The starting design was a 68-residue minibinder that laid its second helix across the β-strands of Plasmodium 4a-hydroxytetrahydrobiopterin dehydratase.

Target sequence: MIIFDKNKINTLIPLWNYKIKENCYNYIERKIIFPSFSQAWKFMNEISEHNEKINHHCKYINDYNKVKIKIYTHTLKDITEKDIKLANIIDDTLKNYDHEIKKEKTINK

Starting binder sequence: MAIRYKSEEEYERVTSKLAKELGKTAEDVQDAFMEILDEEMDKGNDAFIKDNDDELKEFAIKWFKENQ

In silico complex, binder last:
Amino acid sequence: MIIFDKNKINTLIPLWNYKIKENCYNYIERKIIFPSFSQAWKFMNEISEHNEKINHHCKYINDYNKVKIKIYTHTLKDITEKDIKLANIIDDTLKNYDHEIKKEKTINK
Amino acid sequence: MAIRYKSEEEYERVTSKLAKELGKTAEDVQDAFMEILDEEMDKGNDAFIKDNDDELKEFAIKWFKENQ
């Protein structure tokens, strides 16, 4: 079982951001803006099918057409190869959707 | 966990109104809502649904005060 650090994550899945929730868990995160509410939900439903197929899940935060996805391995409170696999599935799925990549803002560093 | 909007126009109305009142952009308010929802989910508040403009404003004010 391999734990992935920030440098390896930036190399393997460069569209994802490595994040630390202090004293809780380390995770990867991607923020997406869809052209509509309907497209955001279509995307989340499609990824949910992959979640079930590979038996690995993620956290979806959704407000109207905005989606944020957080992925980590709960038992380890850190990032493993299962999280990387799901991130790649999500990246591949997003190729079929019109979307914007939300720029990372400095919010309490 | 979700904020319930009756329509696309309502989403834009709520976020734009709050942005004007708080001296922020609509995007700033939308970002704050995403972070508020994320935080409430981590607290285990799965039934957190806001359908009241005043309640949404209170949460936004608190968020921006804490994250200046």
């Amino acid at each position: 079982m391999i734990i992935f650090d920030k440098n390896k994550i930036n190399t393997l899945i460069p569209l994802w951001n490595y994040k630390i929730k202090e004293n809780c868990y380390n995770y990867i995160e991607r923020k997406i803006i869809f052209p509509s509410f309907s497209q955001a939900w279509k995307f989340m439903n499609e990824i949910s099918e992959h979640n079930e197929k590979i038996n690995h899940h993620c956290k979806y935060i959704n407000d109207y057409n905005k989606v944020k996805i957080k992925i980590y391995t709960h038992t380890l409170k850190d990032i493993t190869e299962k999280d990387i696999k799901l991130a790649n599935i999500i990246d591949d799925t997003l190729k079929n959707y019109d979307h914007e990549i939300k720029k990372e803002k400095t919010i309490n560093k | 966990m979700a904020i319930r909007y009756k329509s696309e126009e309502e989403y834009e109305r709520v976020t734009s109104k709050l942005a004007k009142e708080l001296g922020k952009t609509a995007e700033d308010v939308q970002d704050a809502f995403m972070e508020i929802l994320d935080e409430e989910m981590d607290k285990g508040n799965d039934a957190f649904i806001k359908d009241n403009d005043d309640e949404l404003k209170e949460f936004a004010i608190k968020w921006f005060k804490e994250n200046q």

On that helix, binder M34 sat among target I61, N62, D63, K66, V67 and K68. Acidic side chains around it paired with target lysines, including binder D38 with K59, K68 and K70. The binder's N-terminal loop and first helix met the target at D63 and Y64. All structures and changes in binding described here were computed predictions, unconfirmed by measurement.

The first candidate carried S7->D and was superior to the start by the score. Binder S7, in the loop before the first helix, had no lasting contact with the target, and the aspartate only grazed target Y64, so the contacts did not explain the gain. Aspartate often stabilizes the beginning of a helix, which may have helped. This candidate became the working design.

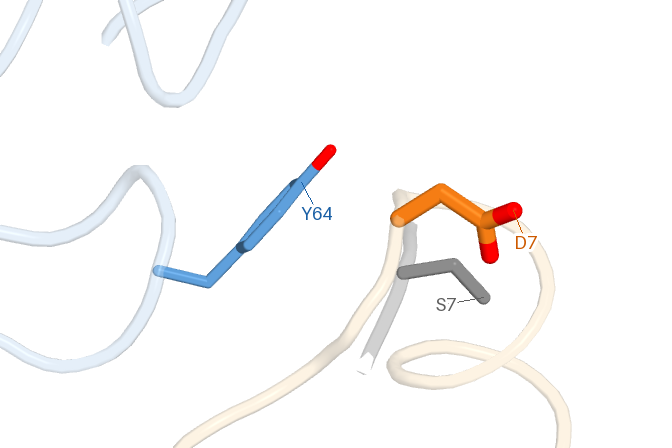
Binder S7->D beside target Y64, with the old side chain in gray, the new one in orange and the target residue in blue. The close-ups each come from a single predicted structure, whose polar contacts are dashed; a bond that most other predictions lack is treated as absent in the text.

Combining Y5->K with D42->Q gave a predicted loss. In the binder's loop, Y5 had hydrogen-bonded to target D63 and rested against D63 and Y64, whereas the lysine lay against target F37. On the second helix, neutral glutamine reduced the salt bridges with target K21, K59 and K70 to a hydrogen bond with K21. Either mutation could have been responsible, and neither was kept.

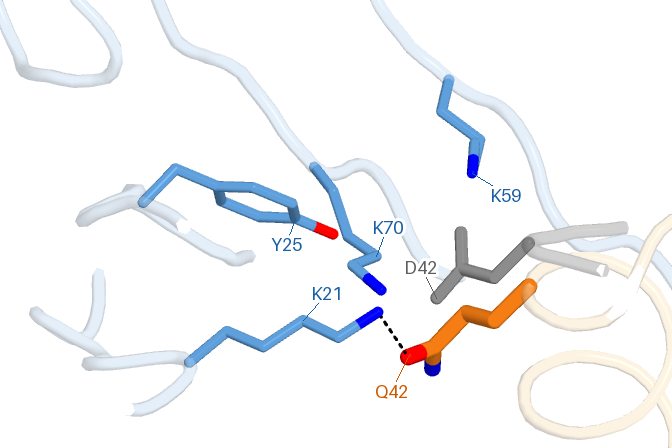
Binder D42->Q with target K21, Y25, K59 and K70.

With I3->N and D38->S, predicted affinity fell. The loop asparagine found target F37 and Y64. The serine still touched target I61 but gave up the aspartate's salt bridges to K59, K68 and K70 and its backbone hydrogen bond with K59. Removing a negative charge from that lysine cluster was the likelier cause, although it was not tested alone. The working design stayed as it was.

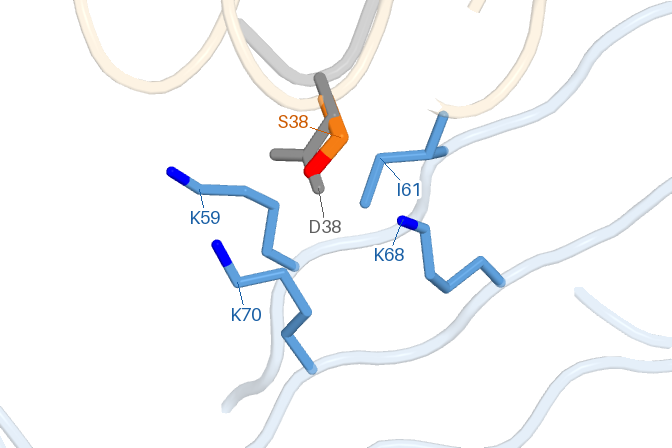
Binder D38->S among target K59, I61, K68 and K70.

On its own, I3->R was predicted to boost binding. Like the isoleucine, the arginine only brushed target D63, but its neighbors changed partners. Binder M1 settled against target F37 and binder A2 gained a backbone hydrogen bond with D63, while binder Y5 lost its packing against D63 and binder D42 its bridge to K70. The benefit may have come indirectly, from a rearranged N-terminus. R3 was carried forward alongside D7.

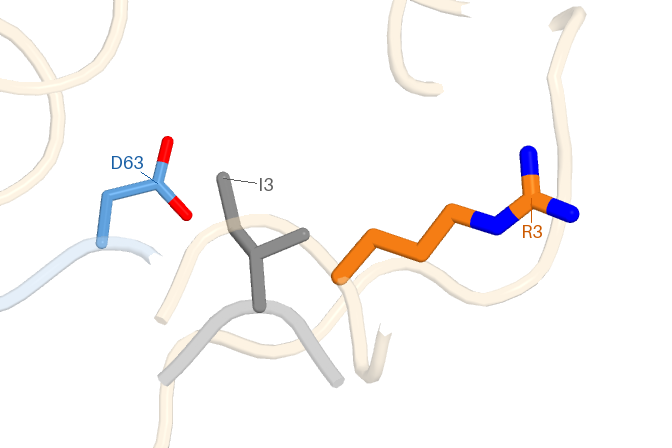
Binder I3->R near target D63.

A candidate with M34->L and L37->K, both on the second helix, was inferior by the score. Branched leucine retained target I61, N62, K66 and K68 but missed D63 and V67, which the longer methionine had reached. Binder K37 stayed against target I61 and traded contact with D63 for a hydrogen bond to the N62 backbone. Less complete packing was a plausible cause, but the two effects could not be separated. Both mutations were dropped.

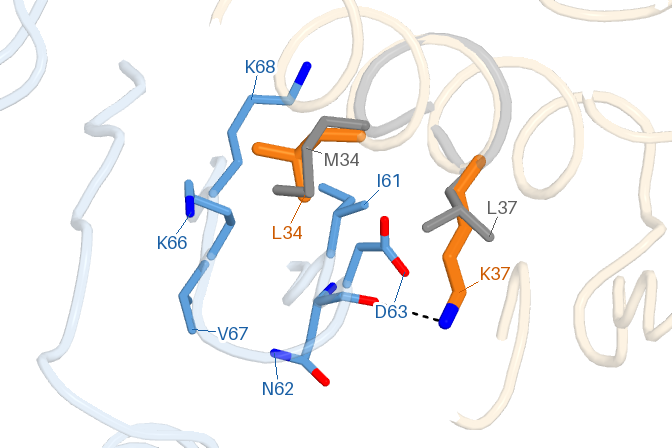
Binder M34->L and L37->K against target I61, N62, D63, K66, V67 and K68.

When Y5->S and E8->K were introduced together, predicted affinity rose. The tyrosine had by then only leaned on target Y64, whereas the serine made backbone hydrogen bonds with D63 and Y64. Binder K8 kept the glutamate's packing against Y64 without its hydrogen bond. The N-terminus also shifted: binder M1 moved from target F37 to M44 and Y60, and binder A2 left D63 to pair with the Y60 backbone. A smaller residue at position 5 may have let the loop lie along the target like an extra strand, though neither mutation was isolated. Both entered the working design.

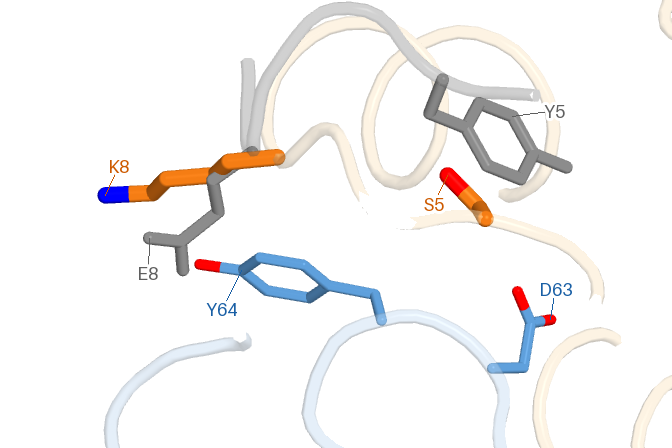
Binder Y5->S and E8->K near target D63 and Y64, with the old binder laid onto the new pose.

M34->F was predicted to diminish binding and was not retained. The ring reached target K31 but lost the methionine's contacts with N62 and D63. Binder Y11 and Q30 also lost their hydrogen bonds to target K66, although new salt bridges formed elsewhere. This suggested that a rigid aromatic fitted the site less well than a flexible chain, despite both being hydrophobic.

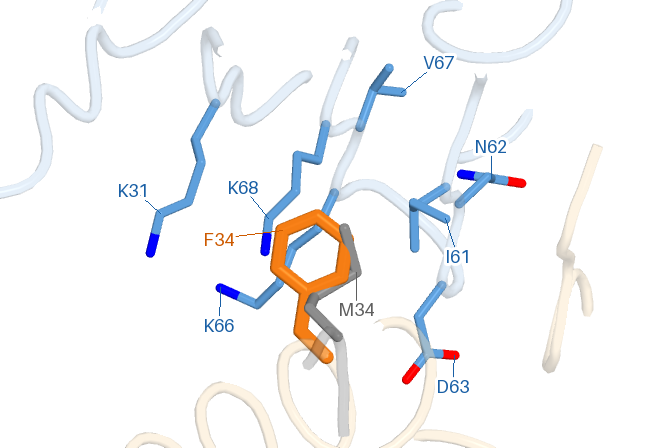
Binder M34->F with target K31, I61, N62, D63, K66, V67 and K68.

The pair R4->P and D42->G produced a large predicted loss. Binder R4 had paired its backbone with target N62 and formed a salt bridge with D63. Proline, lacking both an amide hydrogen and a charge, held no stable contact, and binder M1 and A2 came away from target Y60. Glycine removed the salt bridge to target K59 and may also have loosened the helix. Each mutation could have contributed, and both were discarded.

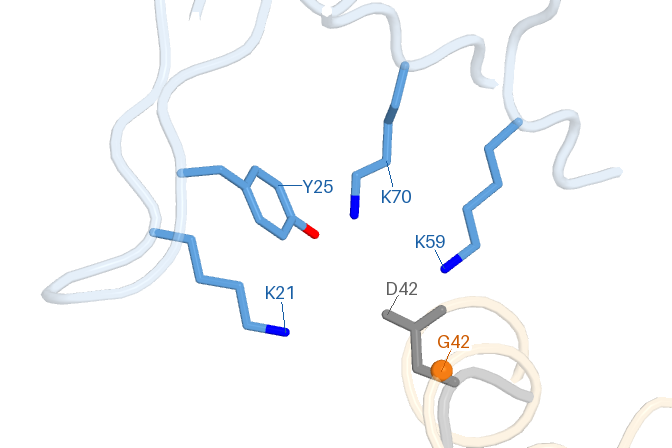
Binder D42->G with target K21, Y25, K59 and K70.

Predicted affinity fell sharply with Y11->I. From the first helix, the tyrosine had covered target D63 and Y64 and hydrogen-bonded to K66, while the isoleucine touched only Y64. Binder Q30 and D31 picked up contacts nearby, apparently without compensating. The site seemed to need the reach of the ring and its polar tip, and the working design kept Y11.

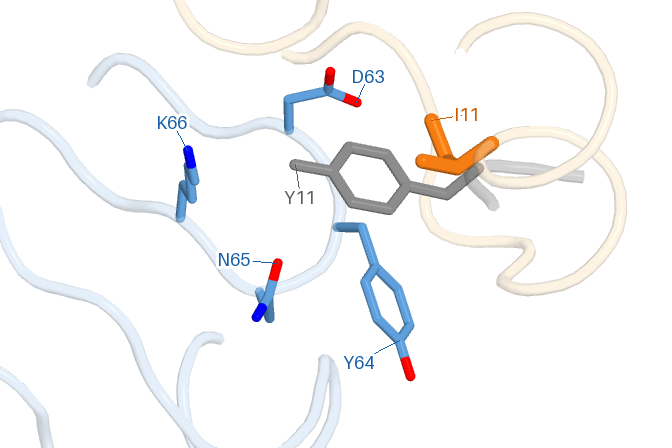
Binder Y11->I beside target D63, Y64, N65 and K66.

S5->A together with L37->Y was far inferior by the score and was set aside. Alanine preserved the backbone hydrogen bonds with target D63 and Y64, and tyrosine rested on target I61 as leucine had. Binder R3 lost its hydrogen bond to target N62, but binder M41 and D42 gained contacts. These changes did not account for so large a drop.

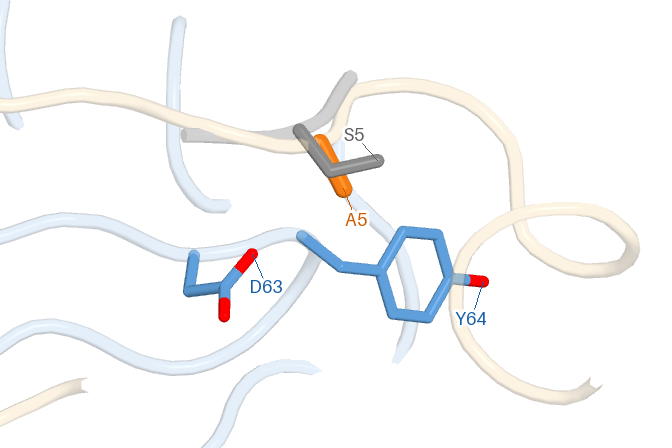
Binder S5->A next to target D63 and Y64.

S5->V with F33->N was predicted to diminish binding greatly. Valine lost the serine's backbone hydrogen bonds with target D63 and Y64, and binder M1 and A2 let go of target Y60. On the second helix, asparagine gained a hydrogen bond to target D63, which phenylalanine had hardly reached. The branched valine may have unseated the loop, or losing the ring may have disturbed the binder's own packing. Neither was adopted.

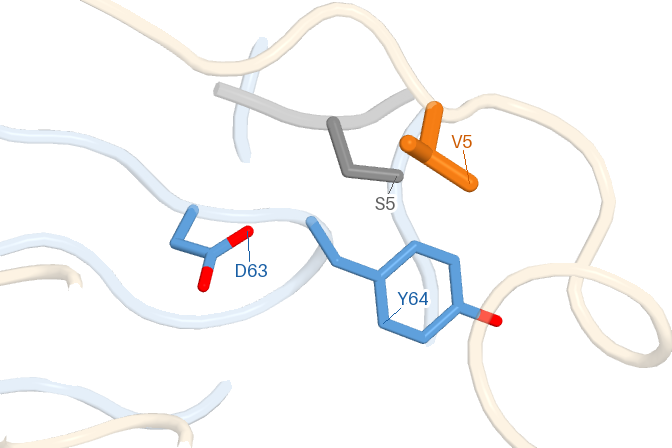
Binder S5->V next to target D63 and Y64.

For D31->T with D38->P, the predicted loss was large, and the pair was rejected. The candidate could not be placed reliably on the target, so its contacts were unknown. Binder D31 had paired with target K102, and binder D38 with K59, K68 and K70. Both charges were now gone, and a proline within the second helix probably distorted it as well.

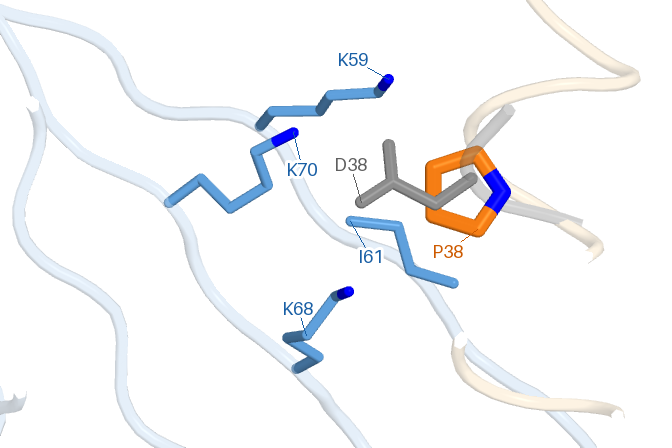
Binder D38->P laid onto the earlier design's pose, with target K59, I61, K68 and K70.

Two loop mutations, R3->F and K6->Q, lowered predicted affinity. In the working design, binder R3 now lay against target F37, W41 and N62 and hydrogen-bonded to N62. Phenylalanine made no persistent contact, and binder M1 lost target M44. Glutamine touched target F37 just as lysine had, which pointed to position 3 as the likelier cause without proving it. The working design was unchanged.

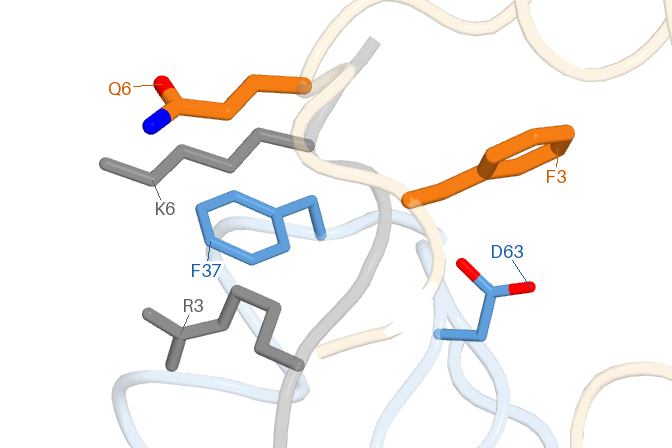
Binder R3->F and K6->Q near target F37 and D63, with the old binder laid onto the new pose.

The single mutation M34->K brought a steep fall in predicted affinity, and no dependable bound arrangement emerged. Lysine is long and flexible like methionine, but it would have put a positive charge beside target I61 and V67 and close to K66 and K68. Burial of that charge and repulsion were reasonable explanations. Methionine stayed.

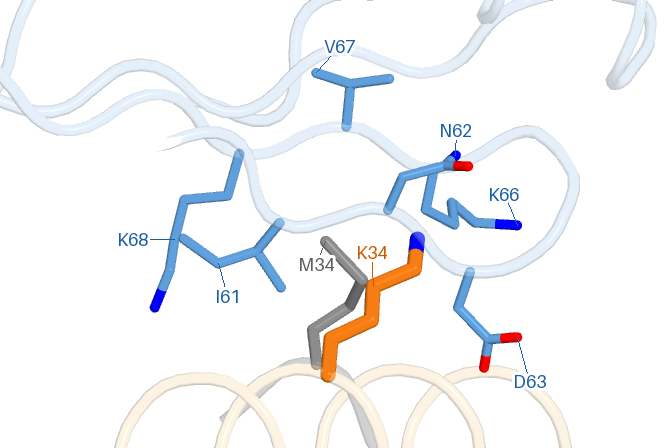
Binder M34->K laid onto the earlier design's pose, among target I61, N62, D63, K66, V67 and K68.

A candidate bearing A2->V and K8->H was markedly inferior by the score and was not kept. Binder A2 had paired its backbone with target Y60 and N62, whereas valine only skimmed N62. The hydrogen bonds from binder R3 to target N62 and from binder Y11 to target K66 also disappeared. Histidine maintained the lysine's contact with target Y64, so the added bulk at position 2 seemed the more probable cause.

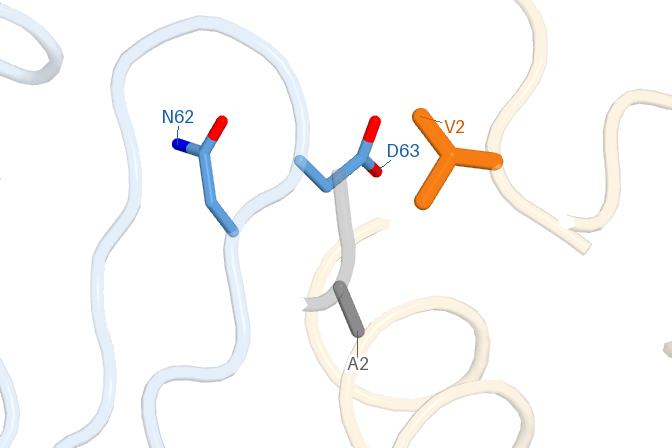
Binder A2->V near target N62 and D63, with the old binder laid onto the new pose.

R3->K left predicted affinity about level. Lysine still lay against target F37 and W41 but lost the contact and hydrogen bond with N62. That bond therefore appeared dispensable, provided a long, positively charged side chain sat by the aromatic rings. With no clear gain, the working design retained arginine.

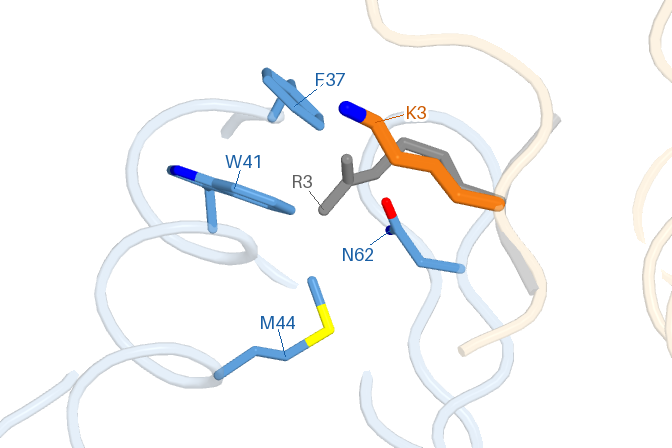
Binder R3->K with target F37, W41, M44 and N62.

The best design overall carried I3->R, Y5->S, S7->D and E8->K. It was far superior to the start by the score, and its interface was predicted with confidence.

Final binder sequence: MARRSKDKEEYERVTSKLAKELGKTAEDVQDAFMEILDEEMDKGNDAFIKDNDDELKEFAIKWFKENQ

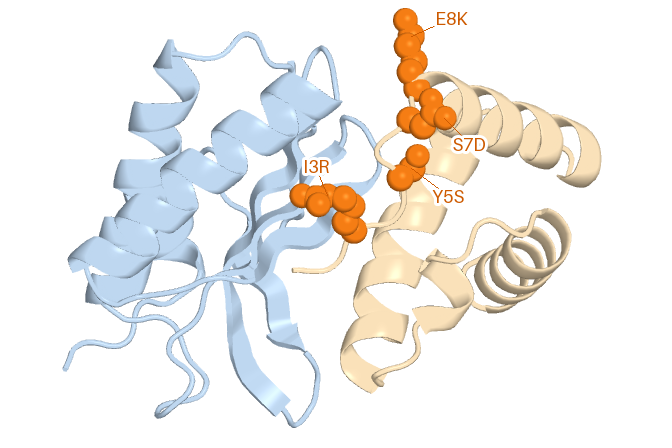
The whole final complex, with the target in pale blue, the binder in pale orange and the side chains that differ from the start as orange spheres.

Taken together, the predictions favored a binder that held this target with both a helix and an extended N-terminus. On the helix, they favored flexible methionine at position 34, flanked by acids facing the target's lysines, notably D38 along with D31 and D42, although those acids were only changed in double mutants. Binder Y11 supplied a ring and a hydrogen bond at the target's turn between D63 and K66. At the N-terminus, the preferred designs paired their backbone with target Y60, N62 and Y64, using small residues at positions 2 and 5, arginine or lysine at 3 against target F37 and W41, and arginine at 4 beside target D63. Aspartate at binder position 7 was favored for reasons the contacts left open.

The clearest things to avoid in the binder were lysine or phenylalanine at 34 and isoleucine at 11. Less directly, the paired mutations argued against removing the helix's acids, placing proline at 4 or 38, and crowding the backbone pairing with valine at 2 or 5.